# Substitutions in an Antibody Fv Against a Jannaschia Protein

The target is the regulator of ribonuclease activity B domain-containing protein from Jannaschia.

Target sequence: MTFDYAAQKAETERLWAEMSAAHDLPAEGRLDLHFFPDGADADATEFMGWLEDNGFEVEHYPADDDPEEGDDGRETIEAQTGVMPLSPATIHAEERRTTEAALRFGFRPDGWGFMGA

Starting Fv, numbered sequentially along each chain: VH: QVQLVESGGGVVRPGRSLRLSCAASGFTVRSSEMNWVRQAPGKGLEWVAYIENGGDTTYYRDSVKGRFTISRDDSKNTLYLQMNSLRTEDTAVYYCARADVVYNWEGNPVRWINVWGLGTTVTVSS VL: DIVMTQSPLSLSVTPGEPASISCRSSQSLVNPNGYNLLDWYLQKPGHSPQLLIYLASNRFSGVPDRFSGSGSGTEYTLKISRVEAEDVGVYYCMQTLQDPLTFGQGTKLEIK

The predicted pose of the binder on its target:
């Protein structure tokens, strides 16, 4: 199954443009990338290990059988960068390399966020 | 250590102006959303204004719009509140406050104020 | 403007006993992403406010685990499982869903 990186890039560009029109965005900050399992064979341990080896701070949220209202209870992995320039190009560069790894370990990307630093 | 220290408060008559300063250390003012929050004697907290991180976009509560201006000087790492046409109801302790803001692709940013200054007192009386 | 109403406005608690403070908003504080945009602050006597809980239920760094927040929509609760002398002060809830940002009236907590 081939992941559509061009669509991912286009979505990031669109979302950045929408946010920039509505808000003054920080020039630098920490990017948070989110992932969820793409099936029963997802290997969270190996994916988190790769993320840690590649400079990310990682947080693991196990599946929740009794989720709060509005939460699907799905297992989630979050990866945070160090302080970096924030732009559509820099965000997509991190999306691309982490998505390539995520797919190898049975995870899929589930969006991003950032906080100025 | 992150710290905010306000100054510039005082006692003034109605109709006069004051300029409050907030010196920041341990972080860059431009990288954070900066707020002014006030507290009248014996009363609760009241948000006054904020300035967005990364730029100069500002928001004000209606009762101060057109009279107060929030701004910052990046070279001095300092936040300001210029208060013109002061009224007795502006009498309060004024706090400078930093918020963390999280931007995500799904919607509007979320924020929370996590650092407060020591406060500076403004008294407006005739 | 979103009106934030706290109850009780004052409470007196025996040390070691639990305390519970309610905050009600005039409209839902849930944003389009499902976050509850409600924070809790403590202002100790003679001090500036300090953050306790953000986004309804997240404990801020350094805040003791006896503090917890819960709720959604228009009703929120701050609980202290065992009140200590250092918990004395005024507690405020605050909404950040829309401008102007607004606080509740405050709840004064005292030790019996």
């Amino acid at each position: 199954m081939t992941f559509d990186y061009a669509a991912q890039k286009a979505e990031t560009e669109r979302l950045w443009a929408e946010m920039s029109a509505a808000h003054d965005l920080p020039a630098e900050g920490r990017l948070d990338l989110h992932f969820f399992p793409d099936g029963a064979d997802a290997d969270a341990t190996e994916f988190m290990g790769w993320l840690e080896d590649n400079g990310f701070e990682v947080e693991h949220y196990p599946a929740d059988d009794d989720p709060e209202e509005g939460d699907d209870g799905r297992e989630t992995i979050e990866a945070q960068t160090g302080v970096m320039p924030l732009s559509p190009a820099t965000i997509h560069a991190e999306e691309r390399r982490t998505t390539e790894a995520a797919l190898r370990f049975g995870f899929r990307p589930d969006g991003w966020g950032f906080m100025g630093a | 250590q992150v710290q905010l220290v306000e100054s510039g408060g005082g006692v003034v008559r109605p109709g006069r102006s004051l300029r409050l300063s907030c010196a920041a250390s341990g972080f860059t003012v431009r990288s954070s959303e900066m707020n002014w929050v006030r507290q009248a004697p014996g009363k609760g907290l009241e948000w006054v204004a904020y300035i967005e991180n990364g730029g100069d976009t500002t928001y004000y509560r209606d009762s101060v719009k057109g009279r107060f201006t929030i701004s910052r000087d990046d070279s001095k790492n300092t936040l300001y509140l210029q208060m013109n046409s002061l009224r007795t109801e502006d009498t309060a302790v004024y706090y400078c406050a930093r918020a963390d803001v999280v931007y995500n692709w799904e919607g509007n940013p979320v924020r929370w104020i996590n650092v407060w200054g020591l406060g500076t007192t403004v008294t407006v009386s005739s | 403007d979103i009106v934030m109403t706290q109850s009780p406005l004052s409470l007196s608690v025996t040390p070691g006993e639990p305390a519970s403070i309610s905050c009600r908003s005039s409209q839902s504080l849930v944003n389009p992403n499902g976050y509850n945009l409600l924070d809790w602050y403590l202002q100790k006597p003679g001090h500036s406010p300090q953050l306790l809980i953000y986004l309804a239920s997240n404990r801020f760094s350094g805040v003791p685990d006896r503090f917890s927040g819960s709720g959604s929509g228009t009703e929120y609760t701050l609980k202290i499982s065992r009140v200590e002398a250092e918990d004395v002060g005024v507690y405020y809830c605050m909404q950040t869903l829309q401008d102007p940002l607004t606080f509740g009236q405050g709840t004064k907590l005292e030790i019996k």

Nothing here has been measured: the structures and all effects on binding are computed predictions.

## 1. VH Asn104Thr

VH Asn104, in CDR-H3, only grazes target Met19, Trp112 and Gly113. Compared with the starting design, the first incumbent, Asn104Thr is predicted to preserve affinity. Threonine makes the same marginal contacts, so one small polar side chain seems as good as the other. The incumbent stays.

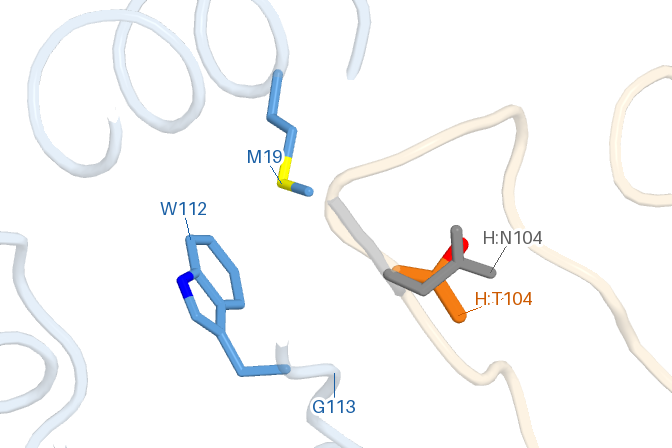
VH Asn104Thr beside target Met19, Trp112 and Gly113, with the old side chain gray, the new one orange and the target's residues blue. In every panel, a dashed line is a polar contact in that particular model; the discussion ignores those that don't recur across predictions.

## 2. VH Ser31Ile, Gly54Met, Asp56His and Val101Trp

In CDR-H1, Ser31 hydrogen-bonds to the backbone of target Ala117. In CDR-H2, Gly54 lies near target Asp24, to which the Asp56 backbone bonds. VH Val101 skims target Phe114 through Gly116.

The likely result is a large loss of affinity, and no reliable pose emerges. Added bulk may crowd the interface, but no single substitution can be blamed.

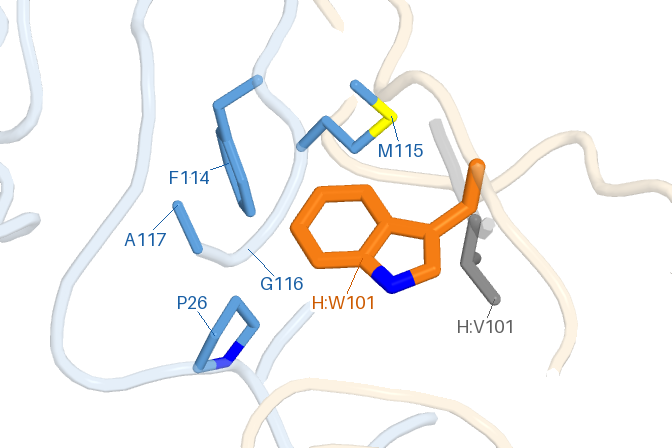
VH Val101Trp, overlaid on the incumbent's pose, near target Pro26 and Phe114 through Ala117.

## 3. VH Gly54Phe, Gly55Asn, Val101Tyr and Trp105Glu

Both glycines and Val101 touch the target lightly. VH Trp105 rests against target Leu15 and Asp110 through Trp112, pairing with the backbone of the last.

This form is predicted to grip far less tightly, and it cannot be placed with confidence. Losing flexible glycines or bringing a carboxylate near target Asp110 could each contribute.

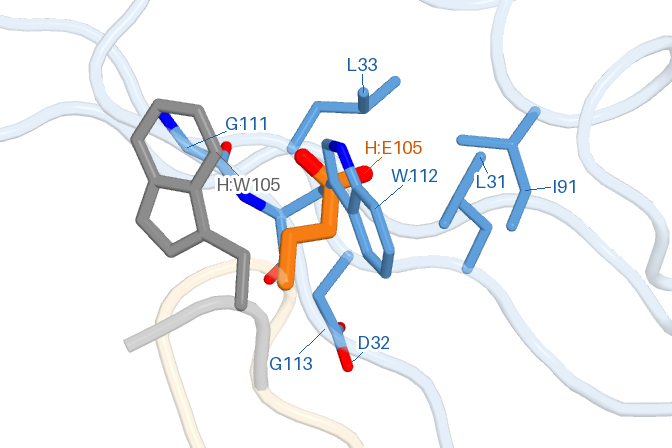
VH Trp105Glu, overlaid on the incumbent's pose, with target Asp32, Gly111 and Trp112.

## 4. VH Tyr103Leu

Tyr103, in CDR-H3, nestles among target His23, Leu25, Pro26 and Phe114 and pairs with the Phe114 backbone. When modeled, Tyr103Leu appears to impair binding severely, leaving no dependable pose. Hydrophobicity alone seems insufficient here: leucine lacks the reach, flat ring and hydroxyl of tyrosine.

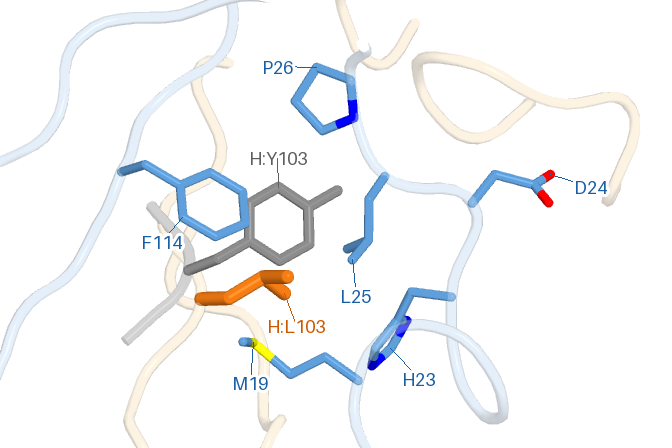
VH Tyr103Leu, overlaid on the incumbent's pose, among target Met19, His23, Leu25, Pro26 and Phe114.

## 5. VH Tyr59Trp

Tyr59, in CDR-H2, has no lasting contact with the target. Tyr59Trp is predicted to maintain the incumbent's affinity. Tryptophan finds no partner either, probably because the position lies outside the interface, and it is not adopted.

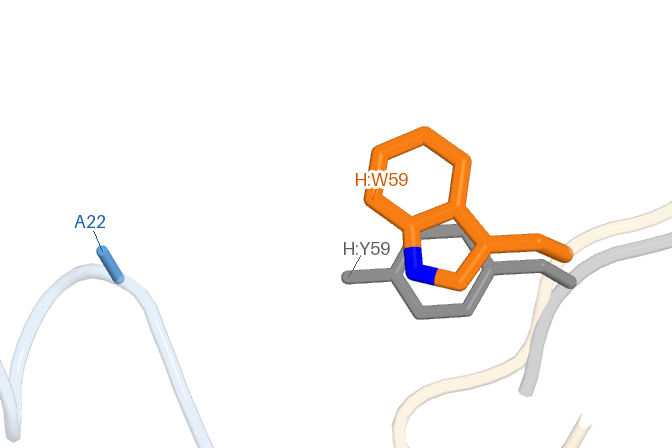
VH Tyr59Trp with target Ala22.

## 6. VH Glu52Asn

Glu52, in CDR-H2, hydrogen-bonds to the backbone of target Asp24, although this puts two negative charges close together. The prediction for Glu52Asn is a steep loss of affinity, with no trustworthy pose. Removing the repulsion apparently does not compensate for what is lost; perhaps the shorter asparagine cannot make the same bond.

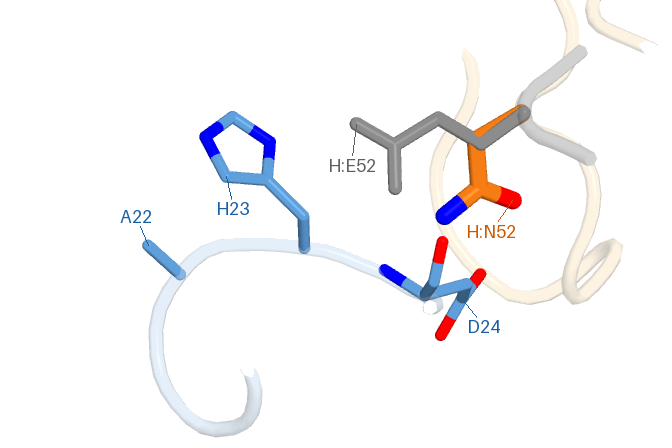
VH Glu52Asn, overlaid on the incumbent's pose, beside target Ala22, His23 and Asp24.

## 7. VH Val102Tyr

Val102, in CDR-H3, leans only on target Met115. The Val102Tyr form is predicted to grip far more tightly and becomes the incumbent.

Tyrosine covers target Gly113, Phe114 and Met115 and hydrogen-bonds to target Asp32. The gain plausibly comes from a ring that can lie across the strand, where glycine leaves room, while carrying a hydroxyl to a carboxylate beyond valine's reach.

The pose also shifts. VH Arg98 bonds to the backbone of target Ala117, VH Val101 pairs with the backbone of target Gly116, and VH Tyr103 meets target Met19. VH Ser31 releases target Ala117, and VH Glu52 loses its bond to target Asp24.

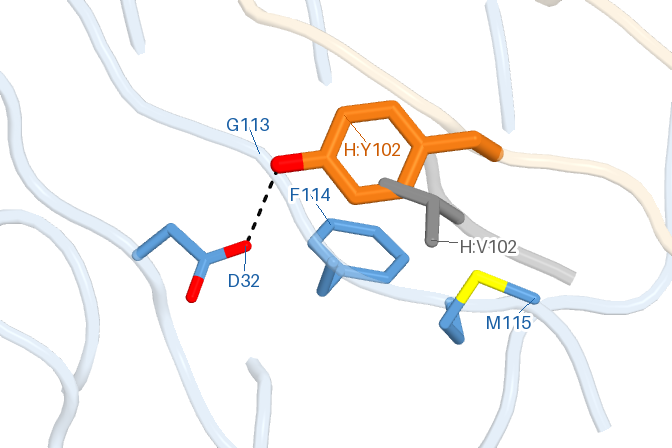
VH Val102Tyr with target Asp32, Gly113, Phe114 and Met115.

## 8. VH Tyr102Lys, Tyr103Phe, Gly107Ala and Pro109Phe

Both tyrosines contact target Phe114 and its surroundings, whereas VH Gly107 and Pro109 have no stable partners in this incumbent. In the model, the combination appears to weaken binding greatly.

VH Phe103 retains most of its predecessor's contacts and VH Phe109 reaches target His23, but VH Lys102 keeps only target Met115. Losing the ring at 102 and its bond to target Asp32 is a plausible cause, though it is not tested separately.

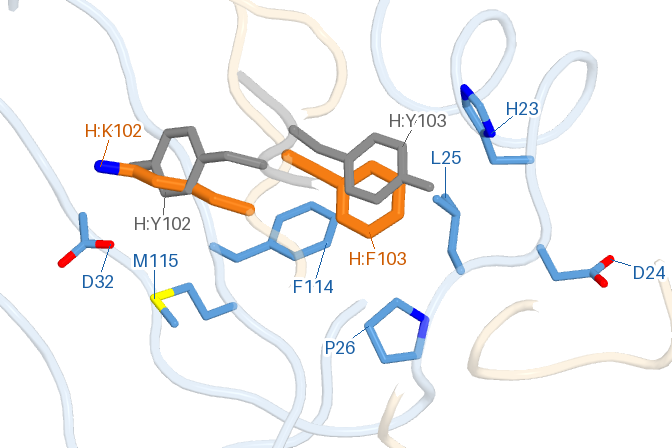
VH Tyr103Phe and Tyr102Lys with target His23, Leu25, Asp32, Phe114 and Met115.

## 9. VH Arg30Ile, Asn53Thr, Tyr102Met and Tyr103Leu

VH Arg30 forms a salt bridge with target Asp24, and VH Asn53 bonds to that residue's backbone. The tyrosines lie against the strand containing target Phe114.

Relative to the incumbent, this candidate is predicted to reduce affinity sharply, and its placement is uncertain. Tyr103Leu is already unfavorable alone, and removing the second ring and the salt bridge probably adds to the cost.

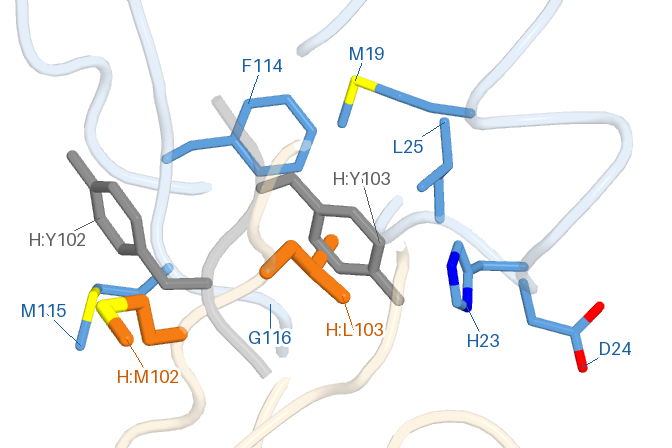
VH Tyr103Leu and Tyr102Met, overlaid on the incumbent's pose, with target Met19, His23, Phe114 and Met115.

## 10. VH Asn53His, Val101Met, Tyr103Trp and Trp105Ile

VH Asn53 contacts target His23 and Asp24. VH Val101, Tyr103 and Trp105 pair with the backbones of target Gly116, Phe114 and Trp112, respectively. The expected outcome is a large drop in affinity.

The backbone bonds at 103 and 105 survive, but the one at 101 disappears, as does the bond from VH Arg98. VH Trp103 loses target His23, and VH Ile105 loses target Asp110. Together these changes suggest a less well seated loop.

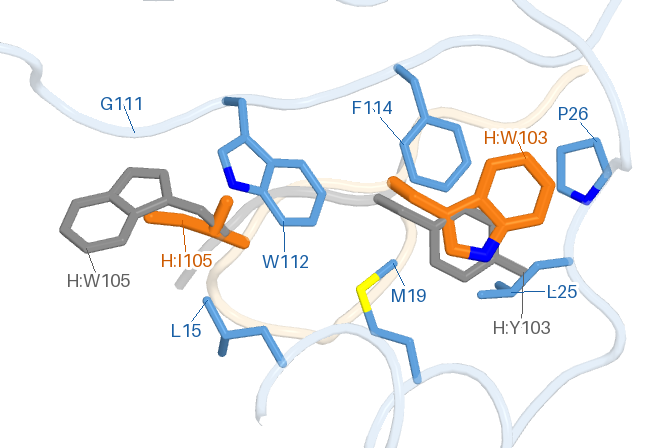
VH Tyr103Trp and Trp105Ile with target Leu15, Met19, Leu25, Trp112 and Phe114.

## 11. VH Glu106Ser

Glu106, in CDR-H3, makes no persistent target contact. The Glu106Ser form is predicted to hold about as tightly, so the incumbent remains. Serine brushes target Leu15 and VH Trp105 picks up target Glu11, contacts apparently too peripheral to matter.

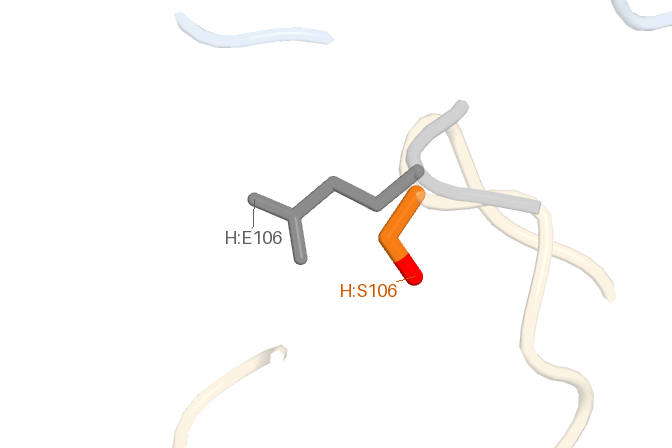
VH Glu106Ser, with no target residue close enough to be drawn.

## 12. VH Asp100Gln, Val101Ile, Asn104Arg and Trp105Lys

VH Asp100 touches target Met115, VH Val101 pairs with target Gly116, and VH Asn104 has only glancing contacts. VH Trp105 covers target Asp110 through Trp112. As modeled, the set appears to enhance binding, and all four substitutions enter the incumbent.

VH Gln100 adds a bond to the backbone of target Gly116. VH Arg104 reaches target His34 and bonds to the target Asp110 backbone. VH Ile101 and Lys105 preserve the backbone pairing, although lysine covers less than tryptophan and VH Glu106 now approaches the like-charged target Glu11. The new bonds, and a more positive loop facing an acidic target, may jointly explain the gain.

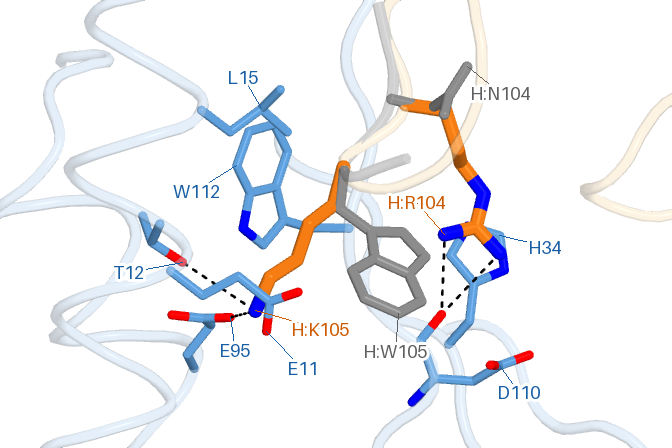
VH Trp105Lys and Asn104Arg with target Glu11, Leu15, His34, Asp110 and Trp112.

## 13. VH Glu52Lys, Arg98Ile, Tyr103Thr and Lys105Arg

VH Glu52 now only skims target His23, while VH Arg98 bonds to target Ala117. VH Tyr103 sits among target Met19, His23, Leu25 and Phe114, and VH Lys105 contacts target Gly111 and Trp112.

This candidate is predicted to lower affinity far below the incumbent's, and it yields no convincing pose. Loss of the ring at 103 is a reasonable suspect, given the leucine result, but the other substitutions may contribute.

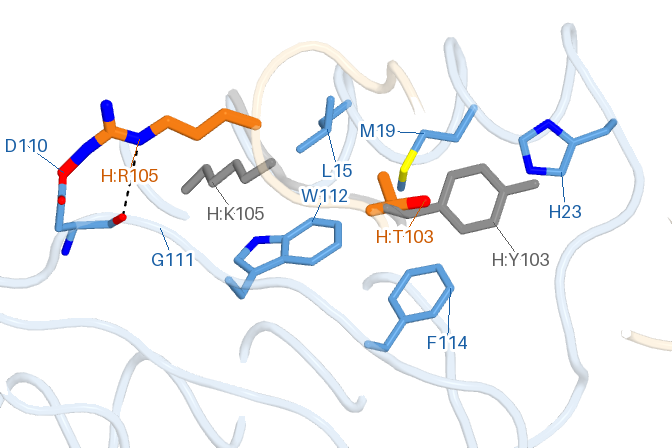
VH Tyr103Thr and Lys105Arg, overlaid on the incumbent's pose, with target Met19, His23, Asp110, Trp112 and Phe114.

## 14. VH Glu52Pro, Tyr102Asn, Tyr103Asp and Lys105Pro

VH Glu52 lies at the margin by target His23; the other three residues line target Gly111 through Gly116. The probable effect is a loss of affinity.

The Fv adopts a different pose, in which none of the new residues steadily engages the target. Both rings are gone and proline cannot donate a backbone hydrogen bond, which likely undoes the pairing with the target strand.

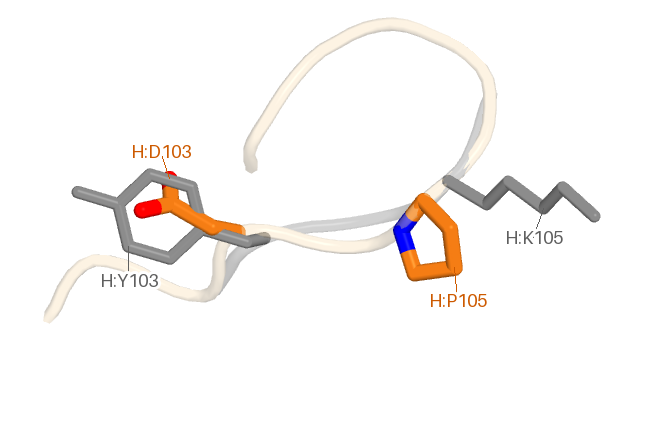
VH Tyr103Asp and Lys105Pro, with the incumbent overlaid on the new pose and no target residue close enough to be drawn.

## 15. VH Ile101Leu, Arg104Tyr and Gly107Pro, with VL Leu97Tyr

VH Ile101 pairs with target Gly116, and VH Arg104 contacts target His34 and Asp110. Neither VH Gly107 nor VL Leu97, in CDR-L3, has a steady partner. This form is predicted to grip more tightly and replaces the incumbent.

VH Tyr104 keeps arginine's contacts, adds a hydrogen bond to target His34 and lies against target Trp112. VH Pro107 meets the target helix at Leu15 and Glu18 and may stiffen the loop. Target His23 now bonds to VH Tyr103 instead of VH Asn53, and VH Glu106 is no longer close to target Glu11. VH Leu101 keeps its backbone bond and VL Tyr97 remains unengaged, so positions 104 and 107 are the likelier contributors, though neither is isolated.

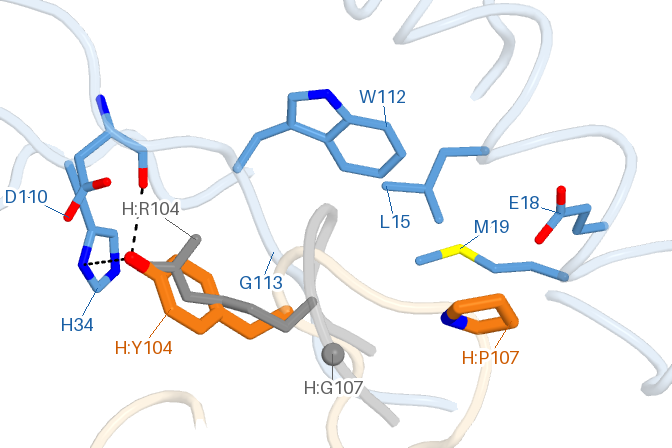
VH Arg104Tyr and Gly107Pro with target Leu15, Glu18, His34, Asp110 and Trp112.

## What the target wants from a binder

Candidate 15 is the best design overall, predicted to bind far better than the start. It combines the substitutions carried forward from candidates 7, 12 and 15.

Final Fv: VH: QVQLVESGGGVVRPGRSLRLSCAASGFTVRSSEMNWVRQAPGKGLEWVAYIENGGDTTYYRDSVKGRFTISRDDSKNTLYLQMNSLRTEDTAVYYCARAQLYYYKEPNPVRWINVWGLGTTVTVSS VL: DIVMTQSPLSLSVTPGEPASISCRSSQSLVNPNGYNLLDWYLQKPGHSPQLLIYLASNRFSGVPDRFSGSGSGTEYTLKISRVEAEDVGVYYCMQTYQDPLTFGQGTKLEIK

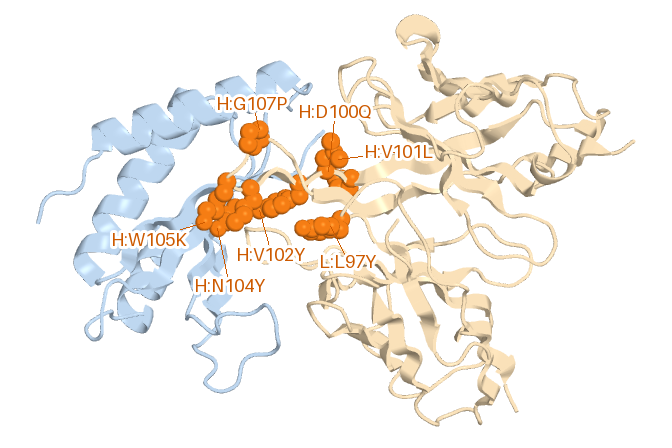
The final complex, with the target pale blue, the binder pale orange and side chains that differ from the start as orange spheres.

The predictions favor a CDR-H3 that runs along the target strand, with VH positions 101, 103 and 105 pairing with the backbones of target Gly116, Phe114 and Trp112. Valine, isoleucine and leucine all support this pairing at 101. Tryptophan and lysine both serve at 105, and in the final design the lysine also forms a salt bridge with target Asp110.

Among side chains, the clearest preferences are for tyrosine at VH 102, reaching target Asp32, and at VH 103, among target Met19, His23, Leu25 and Phe114. VH Gln100, Tyr104 and Pro107 are favored as parts of combinations. Around them, VH Arg30 and Asn53 hold target Asp24, and VH Arg98 holds target Ala117.

The predictions argue against replacing VH Tyr102 or Tyr103 and, less directly, against bulky residues at VH 54 or aromatic ones at 101. They also caution against removing a hydrogen-bonding residue merely because it sits near a like charge. Single substitutions at the unengaged VH positions 59 and 106 bring no predicted benefit.